User: The target is a response regulatory domain-containing protein from Flavobacterium.

Target sequence: MGAKHHIIVYDTTKGFSSFVKKHFGKTYPIATCTSKKKFSAAQFKSYTICFFIVNDISDLLNLVRLNTLEIPVVVGAASQILDSKIDYVKNERMFALDFSQSKEALLLQLQHYLQVLP

Starting nanobody, numbered sequentially: QVQLVESGGGLVQAGGSLRLSCAVSGRTDIILLTGWFRQAPGKEREFVAGITWSRGRTYVADSAKGRFTISRDNAKNSVYLQMDSLKPEDTALYYCAASPILNLFTVDRPSQYDYWGQGTQVTVSS

Predicted complex (target, then binder):
């Protein structure tokens, strides 16, 4: 397999994880982290890109624990309030999704990030 | 591809106001961030203000805070920069820019933006 990326998806509600697998699973190897209690920052080091969805405040804590990763982290927030809180935990490897857009627009955003990020 | 066309520049007295417009066309469905930069002769391109495409979150440079307001009109795919209390040091060529990525740490960096307009001149007389 010569795939450019090995994707890990953090999404505790599973909806986004299923969406990513459906549209990208034939092209890229994809792993998911859907449990806050089983979360380990070390797990993420073996992947090339992380898609991280913040569904509540406890997800923000896990996002902070990924500050030492050397891979891109593409972050989406389930609400505008949570989206504003990401600014307080952001780092140089974090890129934002506009999670409020249509599924078609979201797909284009993800495709572009997979194309342009290392 | 995305095209950006600026308008609304001109000559204005110090203390006056101008409203810049930027019409965005083409593949607007990939744009996450738009913003305004300016460049005075002999200086580097400087961030002025930015706005996220969908949720409308704004970022304003310290030199412009309290004087400039960025906004957008979703129906017209347009971004505006309302400039109040203008000063001679605001004299510059103003560029509209757009990005298909949003790195929250680098919204003020020209290198984040892939698409640029031709610029519109703002001249503020004393």
């Amino acid at each position: 397999m010569g795939a450019k990326h090995h994707i890990i998806v953090y999404d505790t509600t599973k909806g986004f994880s299923s969406f990513v697998k459906k549209h990208f699973g034939k092209t890229y190897p994809i792993a998911t982290c859907t449990s806050k209690k089983k979360f380990s920052a070390a797990q993420f080091k073996s992947y090339t890109i992380c898609f991280f969805i913040v569904n509540d405040i406890s997800d923000l804590l896990n996002l902070v624990r990924l500050n030492t990763l050397e891979i891109p982290v593409v972050v989406g927030a389930a609400s505008q309030i949570l989206d504003s809180k990401i600014d307080y935990v952001k780092n140089e490897r974090m890129f934002a999704l506009d999670f409020s857009q249509s599924k078609e627009a979201l797909l284009l955003q993800l495709q572009h990030y997979l194309q342009v990020l290392p | 591809q995305v095209q950006l066309v600026e308008s609304g520049g001109g000559l204005v007295q110090a203390g006056g106001s101008l409203r810049l417009s930027c019409a965005v066309s083409g593949r607007t469905d990939i744009i996450l961030l738009t913003g305004w930069f300016r460049q005075a002769p002999g200086k580097e391109r400087e961030f002025v203000a930015g706005i996220t495409w969908s949720r409308g979150r704004t970022y304003v440079a310290d030199s412009a805070k309290g004087r400039f307001t960025i906004s957008r009109d979703n129906a017209k795919n347009s971004v505006y920069l309302q400039m109040d209390s203008l000063k001679p040091e605001d004299t510059a060529l103003y560029y509209c820019a757009a990005s298909p990525i949003l790195n929250l740490f680098t919204v003020d960096r020209p290198s984040q933006y892939d698409y640029w307009g031709q610029g519109t001149q703002v001249t503020v007389s004393s």

The structures and binding effects discussed here all come from computation rather than measurement.

What happens with the nanobody substitutions R55->S and L102->Q together?

Model: R55, in CDR2, forms a salt bridge with target D83, hydrogen-bonds to the backbone of A77 and S79, and lies against Q80. L102, in CDR3, pairs its backbone with target A96, rests against it, and hydrogen-bonds to Y113. The variant ranks far worse, with no reliable pose. Losing the salt bridge or a hydrophobic side chain could be responsible, but the effects cannot be separated.

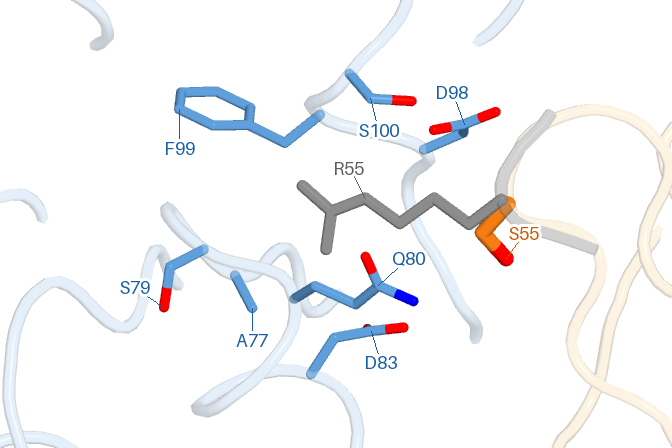
R55->S is shown near target A77, S79, Q80 and D83, with the old side chain gray, the new one orange and target residues blue. Throughout, dashed lines are the polar contacts of just the one model drawn; the discussion ignores those that don't recur across predictions.

User: What about I101->M?

Model: I101, in CDR3, sits against the target's aromatic F95 and Y113. Predicted affinity falls. The model cannot place this variant confidently, though the longer methionine may fit this spot poorly.

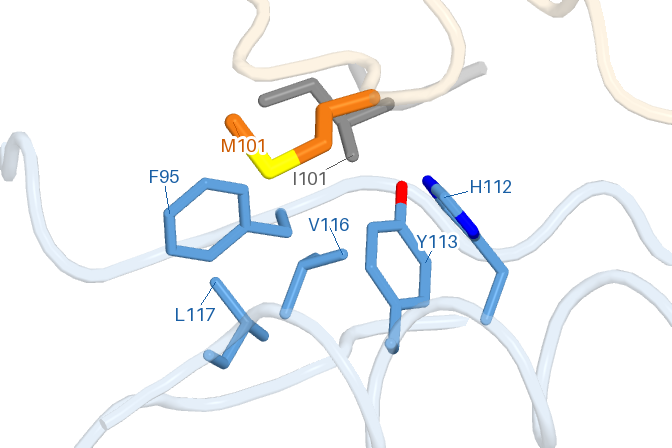
I101->M is shown with target F95, H112 and Y113.

User: And L102->I on its own?

Model: L102 holds target A96 and Y113, largely through its backbone. The calculation disfavors the substitution and gives no dependable pose. Branching closer to the backbone might disturb the pairing in this setting, but that is conjecture.

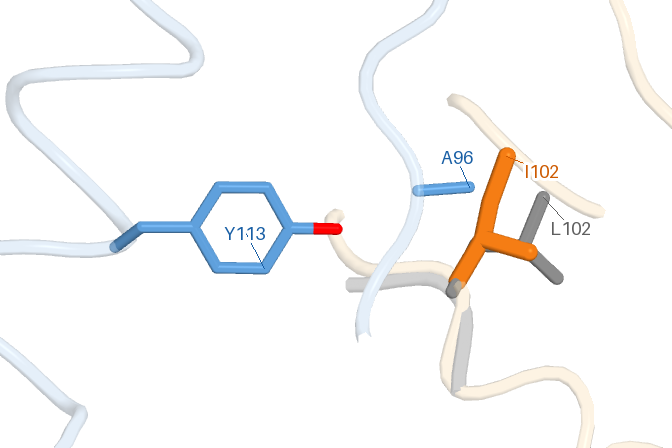
L102->I is drawn beside target A96 and Y113.

User: How does D29->L fare?

Model: D29, in CDR1, lies against L108 on a target helix. This variant ranks better and becomes the running best. L29 touches the same residue, and a hydrophobic side chain probably suits that leucine better than a carboxylate does.

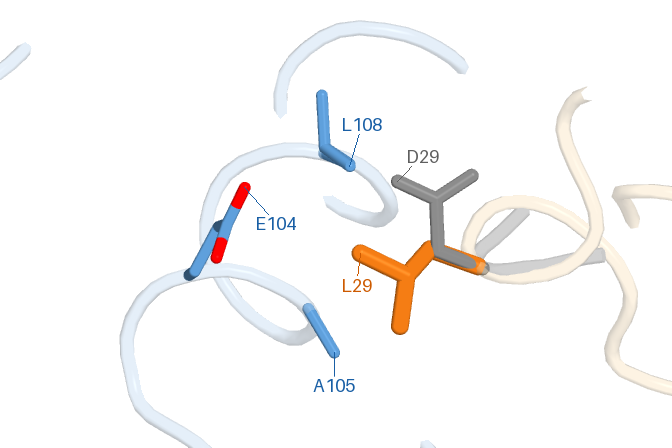
D29->L appears with target E104, A105 and L108.

User: With L29 in place, what does L32->P do?

Model: L32, also in CDR1, rests on target Q109 and Y113. Predicted affinity falls sharply, and no convincing pose emerges. Proline has less reach and constrains the backbone, either of which could upset the contact.

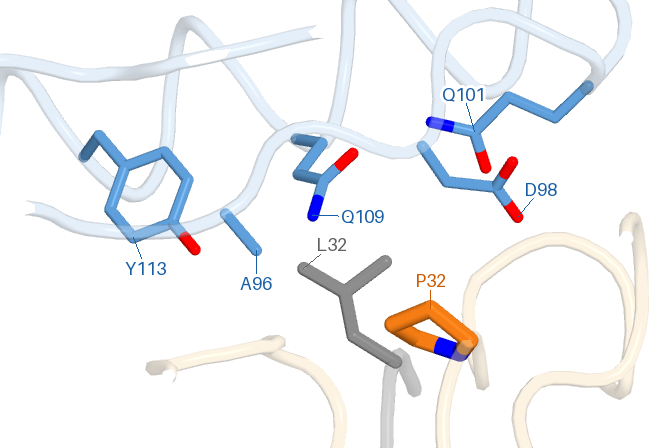
L32->P is shown near target Q109 and Y113.

User: What about R55->V with R57->Y?

Model: In the running best, R55 touches target Q80 and D83 and hydrogen-bonds to the A77 backbone. R57 forms salt bridges with target D83 and D87 and bonds to the D83 backbone. The pair is strongly disfavored by the calculation, and its placement is uncertain. Removing both positive charges facing these aspartates is a plausible cause, though neither substitution is isolated.

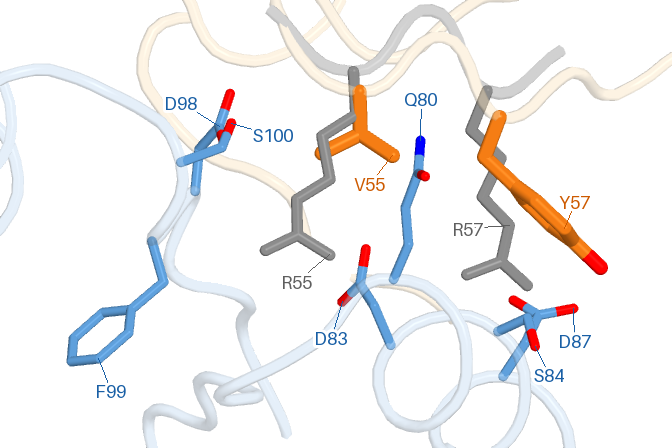
R55->V and R57->Y are shown with target Q80, D83 and D87.

User: And I101->V?

Model: I101 still lies against target F95 and Y113. The variant ranks far worse. There is no trustworthy pose to explain why removing one methylene costs so much.

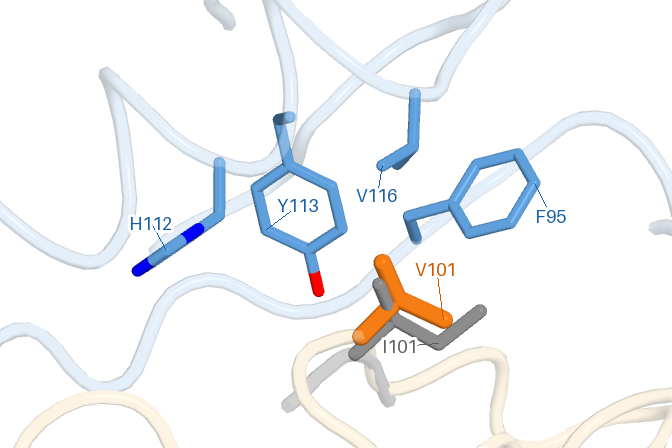
I101->V is drawn among target F95, H112 and Y113.

User: What about I101->T?

Model: It replaces the same isoleucine on target F95 and Y113. Predicted affinity rises, making this the running best. T101 keeps both contacts and adds a hydrogen bond to target H112, while L29 gains a contact with target E104. Threonine is about the size of valine, so its hydroxyl is the likely difference.

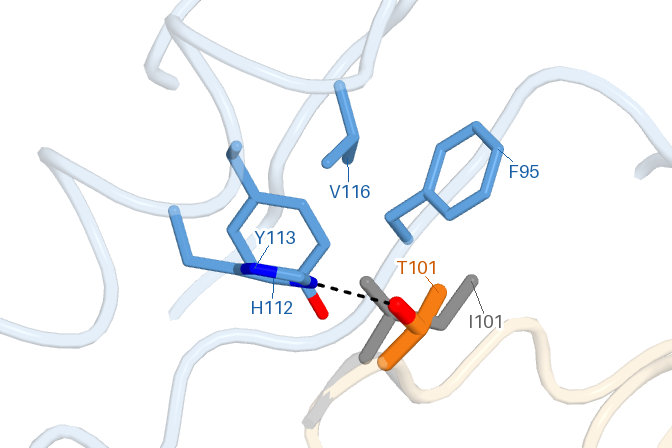
I101->T is drawn among target F95, H112 and Y113.

User: How do P100->R and F105->A do together?

Model: Both are in CDR3, where P100 touches target H112 and F105 covers target K90, N91 and E92. The calculation favors the pair, and both carry forward. R100 still touches H112, and A105 keeps N91 and E92. Nanobody T106 now reaches target E92, and nanobody R109 forms a salt bridge with it, although T101 loses its F95 contact and H112 bond. Removing the bulky ring may let the loop settle around E92, but either substitution could supply the gain.

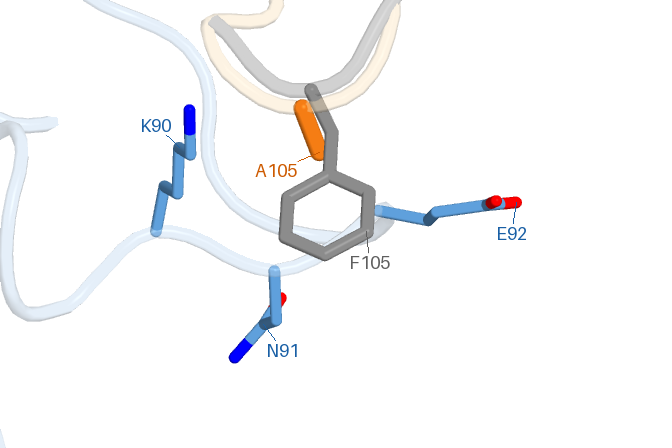
F105->A is shown against target K90, N91 and E92.

User: What about S54->H with R100->H?

Model: S54, in CDR2, hydrogen-bonds to target D98, and R100 leans on target H112. This variant ranks worse. H54 touches D98 and Q101 but bonds to Q101 instead, while H100 adds a hydrogen bond to H112. Losing the D98 bond or the arginine's charge may outweigh these new contacts.

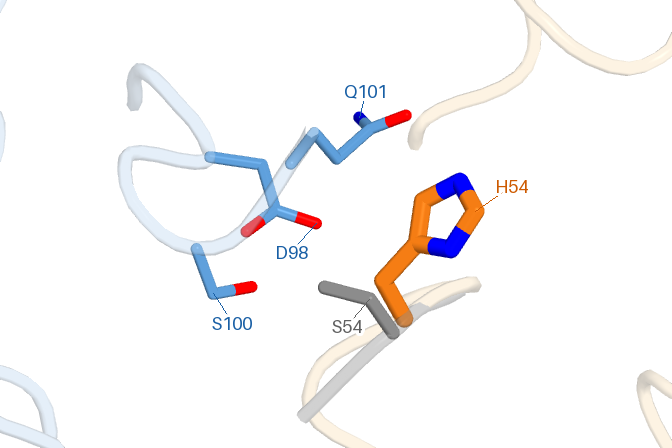
S54->H appears with target D98, S100 and Q101.

User: Does I30->V change anything?

Model: I30, in CDR1, only grazes target L108. Predicted affinity is essentially unchanged, so the running best stands. V30 makes no consistent target contact, and nanobody Y59 picks up one with target D87. Position 30 seems peripheral.

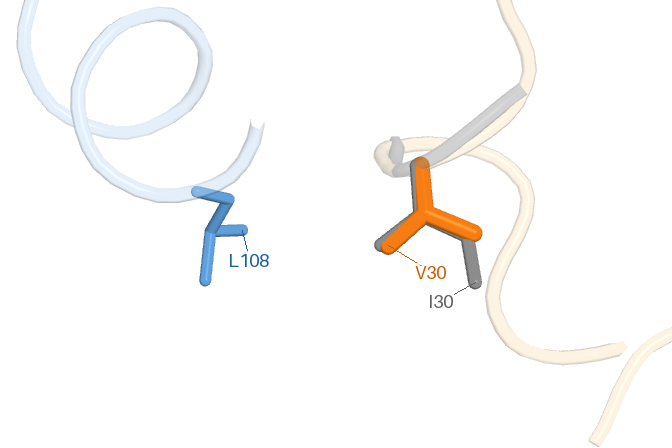
I30->V is shown near target L108.

User: And L102->V with T106->N?

Model: L102 holds target A96 and Y113, and T106 touches target E92. The variant ranks about level and is not kept. V102 preserves the leucine's contacts, N106 hydrogen-bonds to E92, and nanobody L104 gains packing and backbone pairing with target M94. However, the R109 salt bridge to E92 and the A105 contact with N91 disappear, so gains and losses may cancel.

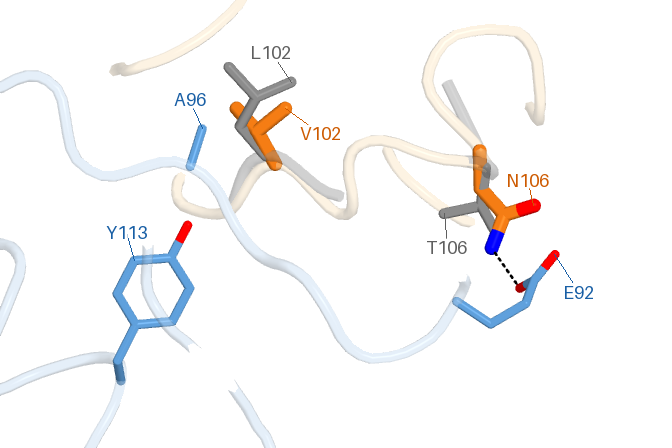
L102->V and T106->N are drawn with target E92, A96 and Y113.

User: What happens with L102->I and N103->R together?

Model: L102 pairs with target A96 and bonds to Y113, while N103 hydrogen-bonds to the target E92 backbone and touches E92 and F95. Predicted affinity rises, and this becomes the running best. I102 keeps the leucine's contacts, and R103 keeps the E92 backbone bond and F95 contact. Target D98 gains packing from nanobody L32 and bonds from the W53 and S54 backbones, replacing the S54 side-chain bond, while T106 leaves E92.

Arginine may suit the acidic E92 nearby, though it forms no salt bridge. L102->I alone ranks worse in the starting nanobody, which points toward R103, but other positions also differ, so the credit is uncertain.

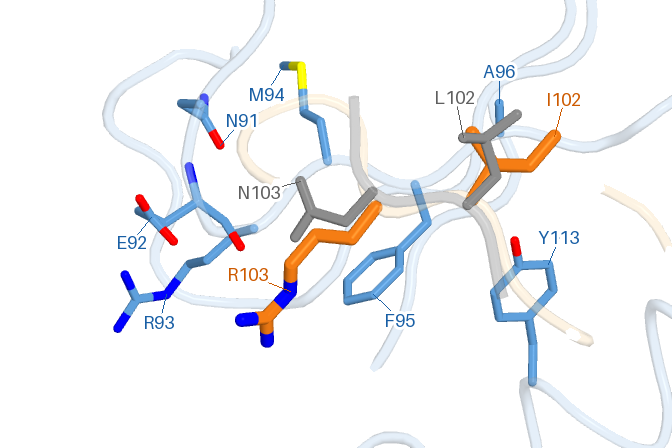
L102->I and N103->R are shown with target E92, F95, A96 and Y113.

User: What about R55->L with I102->W?

Model: R55 now bonds to target A77, S79, Q80 and D98 and forms a salt bridge with D83, while I102 holds target A96 and Y113. The calculation heavily disfavors this variant. W102 keeps those contacts and adds target L97. L55 touches target Q80, D83 and S100 but makes none of the arginine's polar bonds, and L32 and W53 lose hold of target D98. The lost R55 network is the likelier cause, although tryptophan's bulk may contribute.

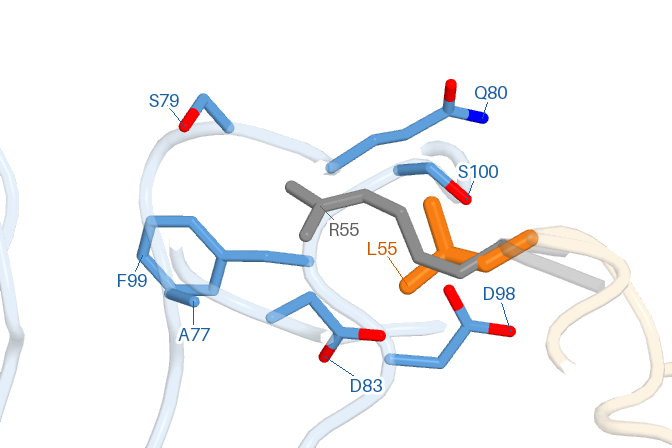
R55->L is shown with target A77, S79, Q80, D83 and D98.

User: How does R100->Y fare?

Model: R100 rests against target H112. With tyrosine, the design ranks far worse. Y100 still touches H112, but nanobody L32, W53 and R55 lose their contacts with target D98, while S54 regains its side-chain bond there. The ring may shift how the nanobody sits, since the local contact does not explain the drop.

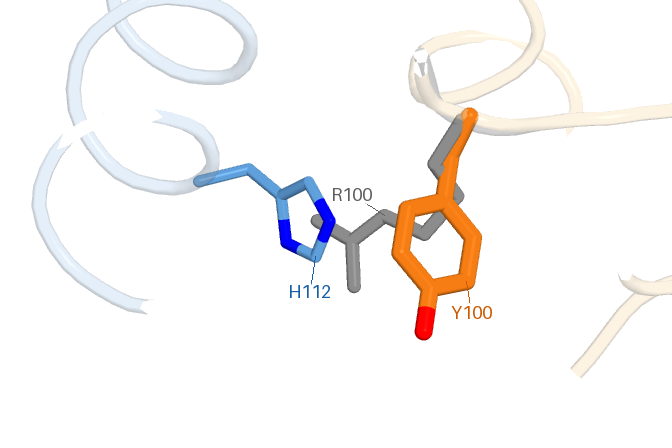
R100->Y is drawn beside target H112.

User: And R57->H?

Model: R57 lies against target D83, forming a salt bridge and a hydrogen bond to its backbone. Predicted affinity hardly moves, and the running best stays. H57 touches target D83, S84 and D87 and hydrogen-bonds to D87, which may compensate for the lost salt bridge.

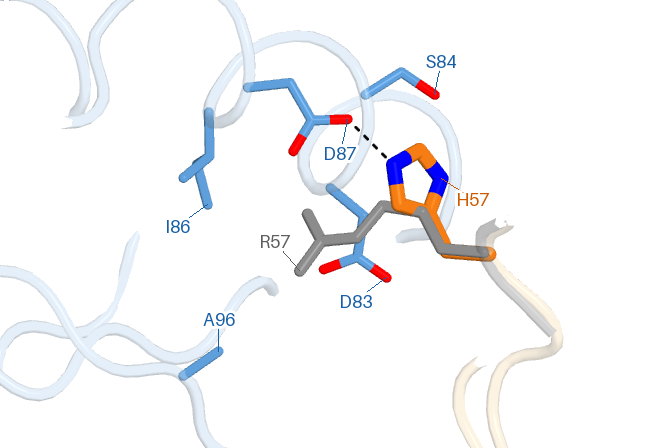
R57->H appears with target D83, S84 and D87.

User: Which design is best overall?

Model: It combines D29->L, P100->R, I101->T, L102->I, N103->R and F105->A. It ranks far better than the starting nanobody, and its interface is predicted with confidence.

Final sequence: QVQLVESGGGLVQAGGSLRLSCAVSGRTLIILLTGWFRQAPGKEREFVAGITWSRGRTYVADSAKGRFTISRDNAKNSVYLQMDSLKPEDTALYYCAASRTIRLATVDRPSQYDYWGQGTQVTVSS

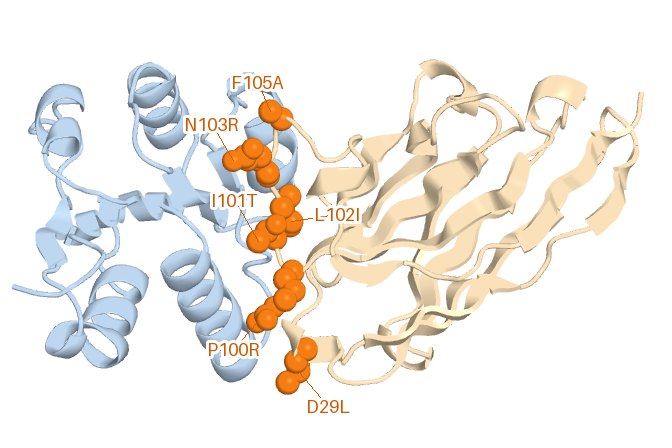
The whole final complex is shown with the target pale blue, the nanobody pale orange and the side chains that differ from the start as orange spheres.

User: What does this target want from a binder?

Model: The predictions favor a CDR3 that pairs its backbone, at nanobody positions 102 and 104, with target A96 and M94. An aliphatic residue suits 102, though which one depends on context. Small, polar threonine is preferred at 101, beside target Y113, and arginine at 100, against target H112. Around target E92, the favored arrangement has R103, a small A105 and a salt bridge from R109, although the substitutions at 103 and 105 are only assessed in pairs.

In CDR2, the predictions favor R55, which reaches target D83 and the A77 and S79 backbone, with nanobody residues 53 to 55 bonding to target D98. Position 57 tolerates arginine or histidine. In CDR1, they favor leucine at 29, on target L108, and at 32, on target Q109 and Y113, while valine can replace isoleucine at 30.

The calculations argue against proline at 32, tyrosine at 100, and methionine or valine at 101. Every variant that replaces R55 also ranks far worse, though each carries a second substitution.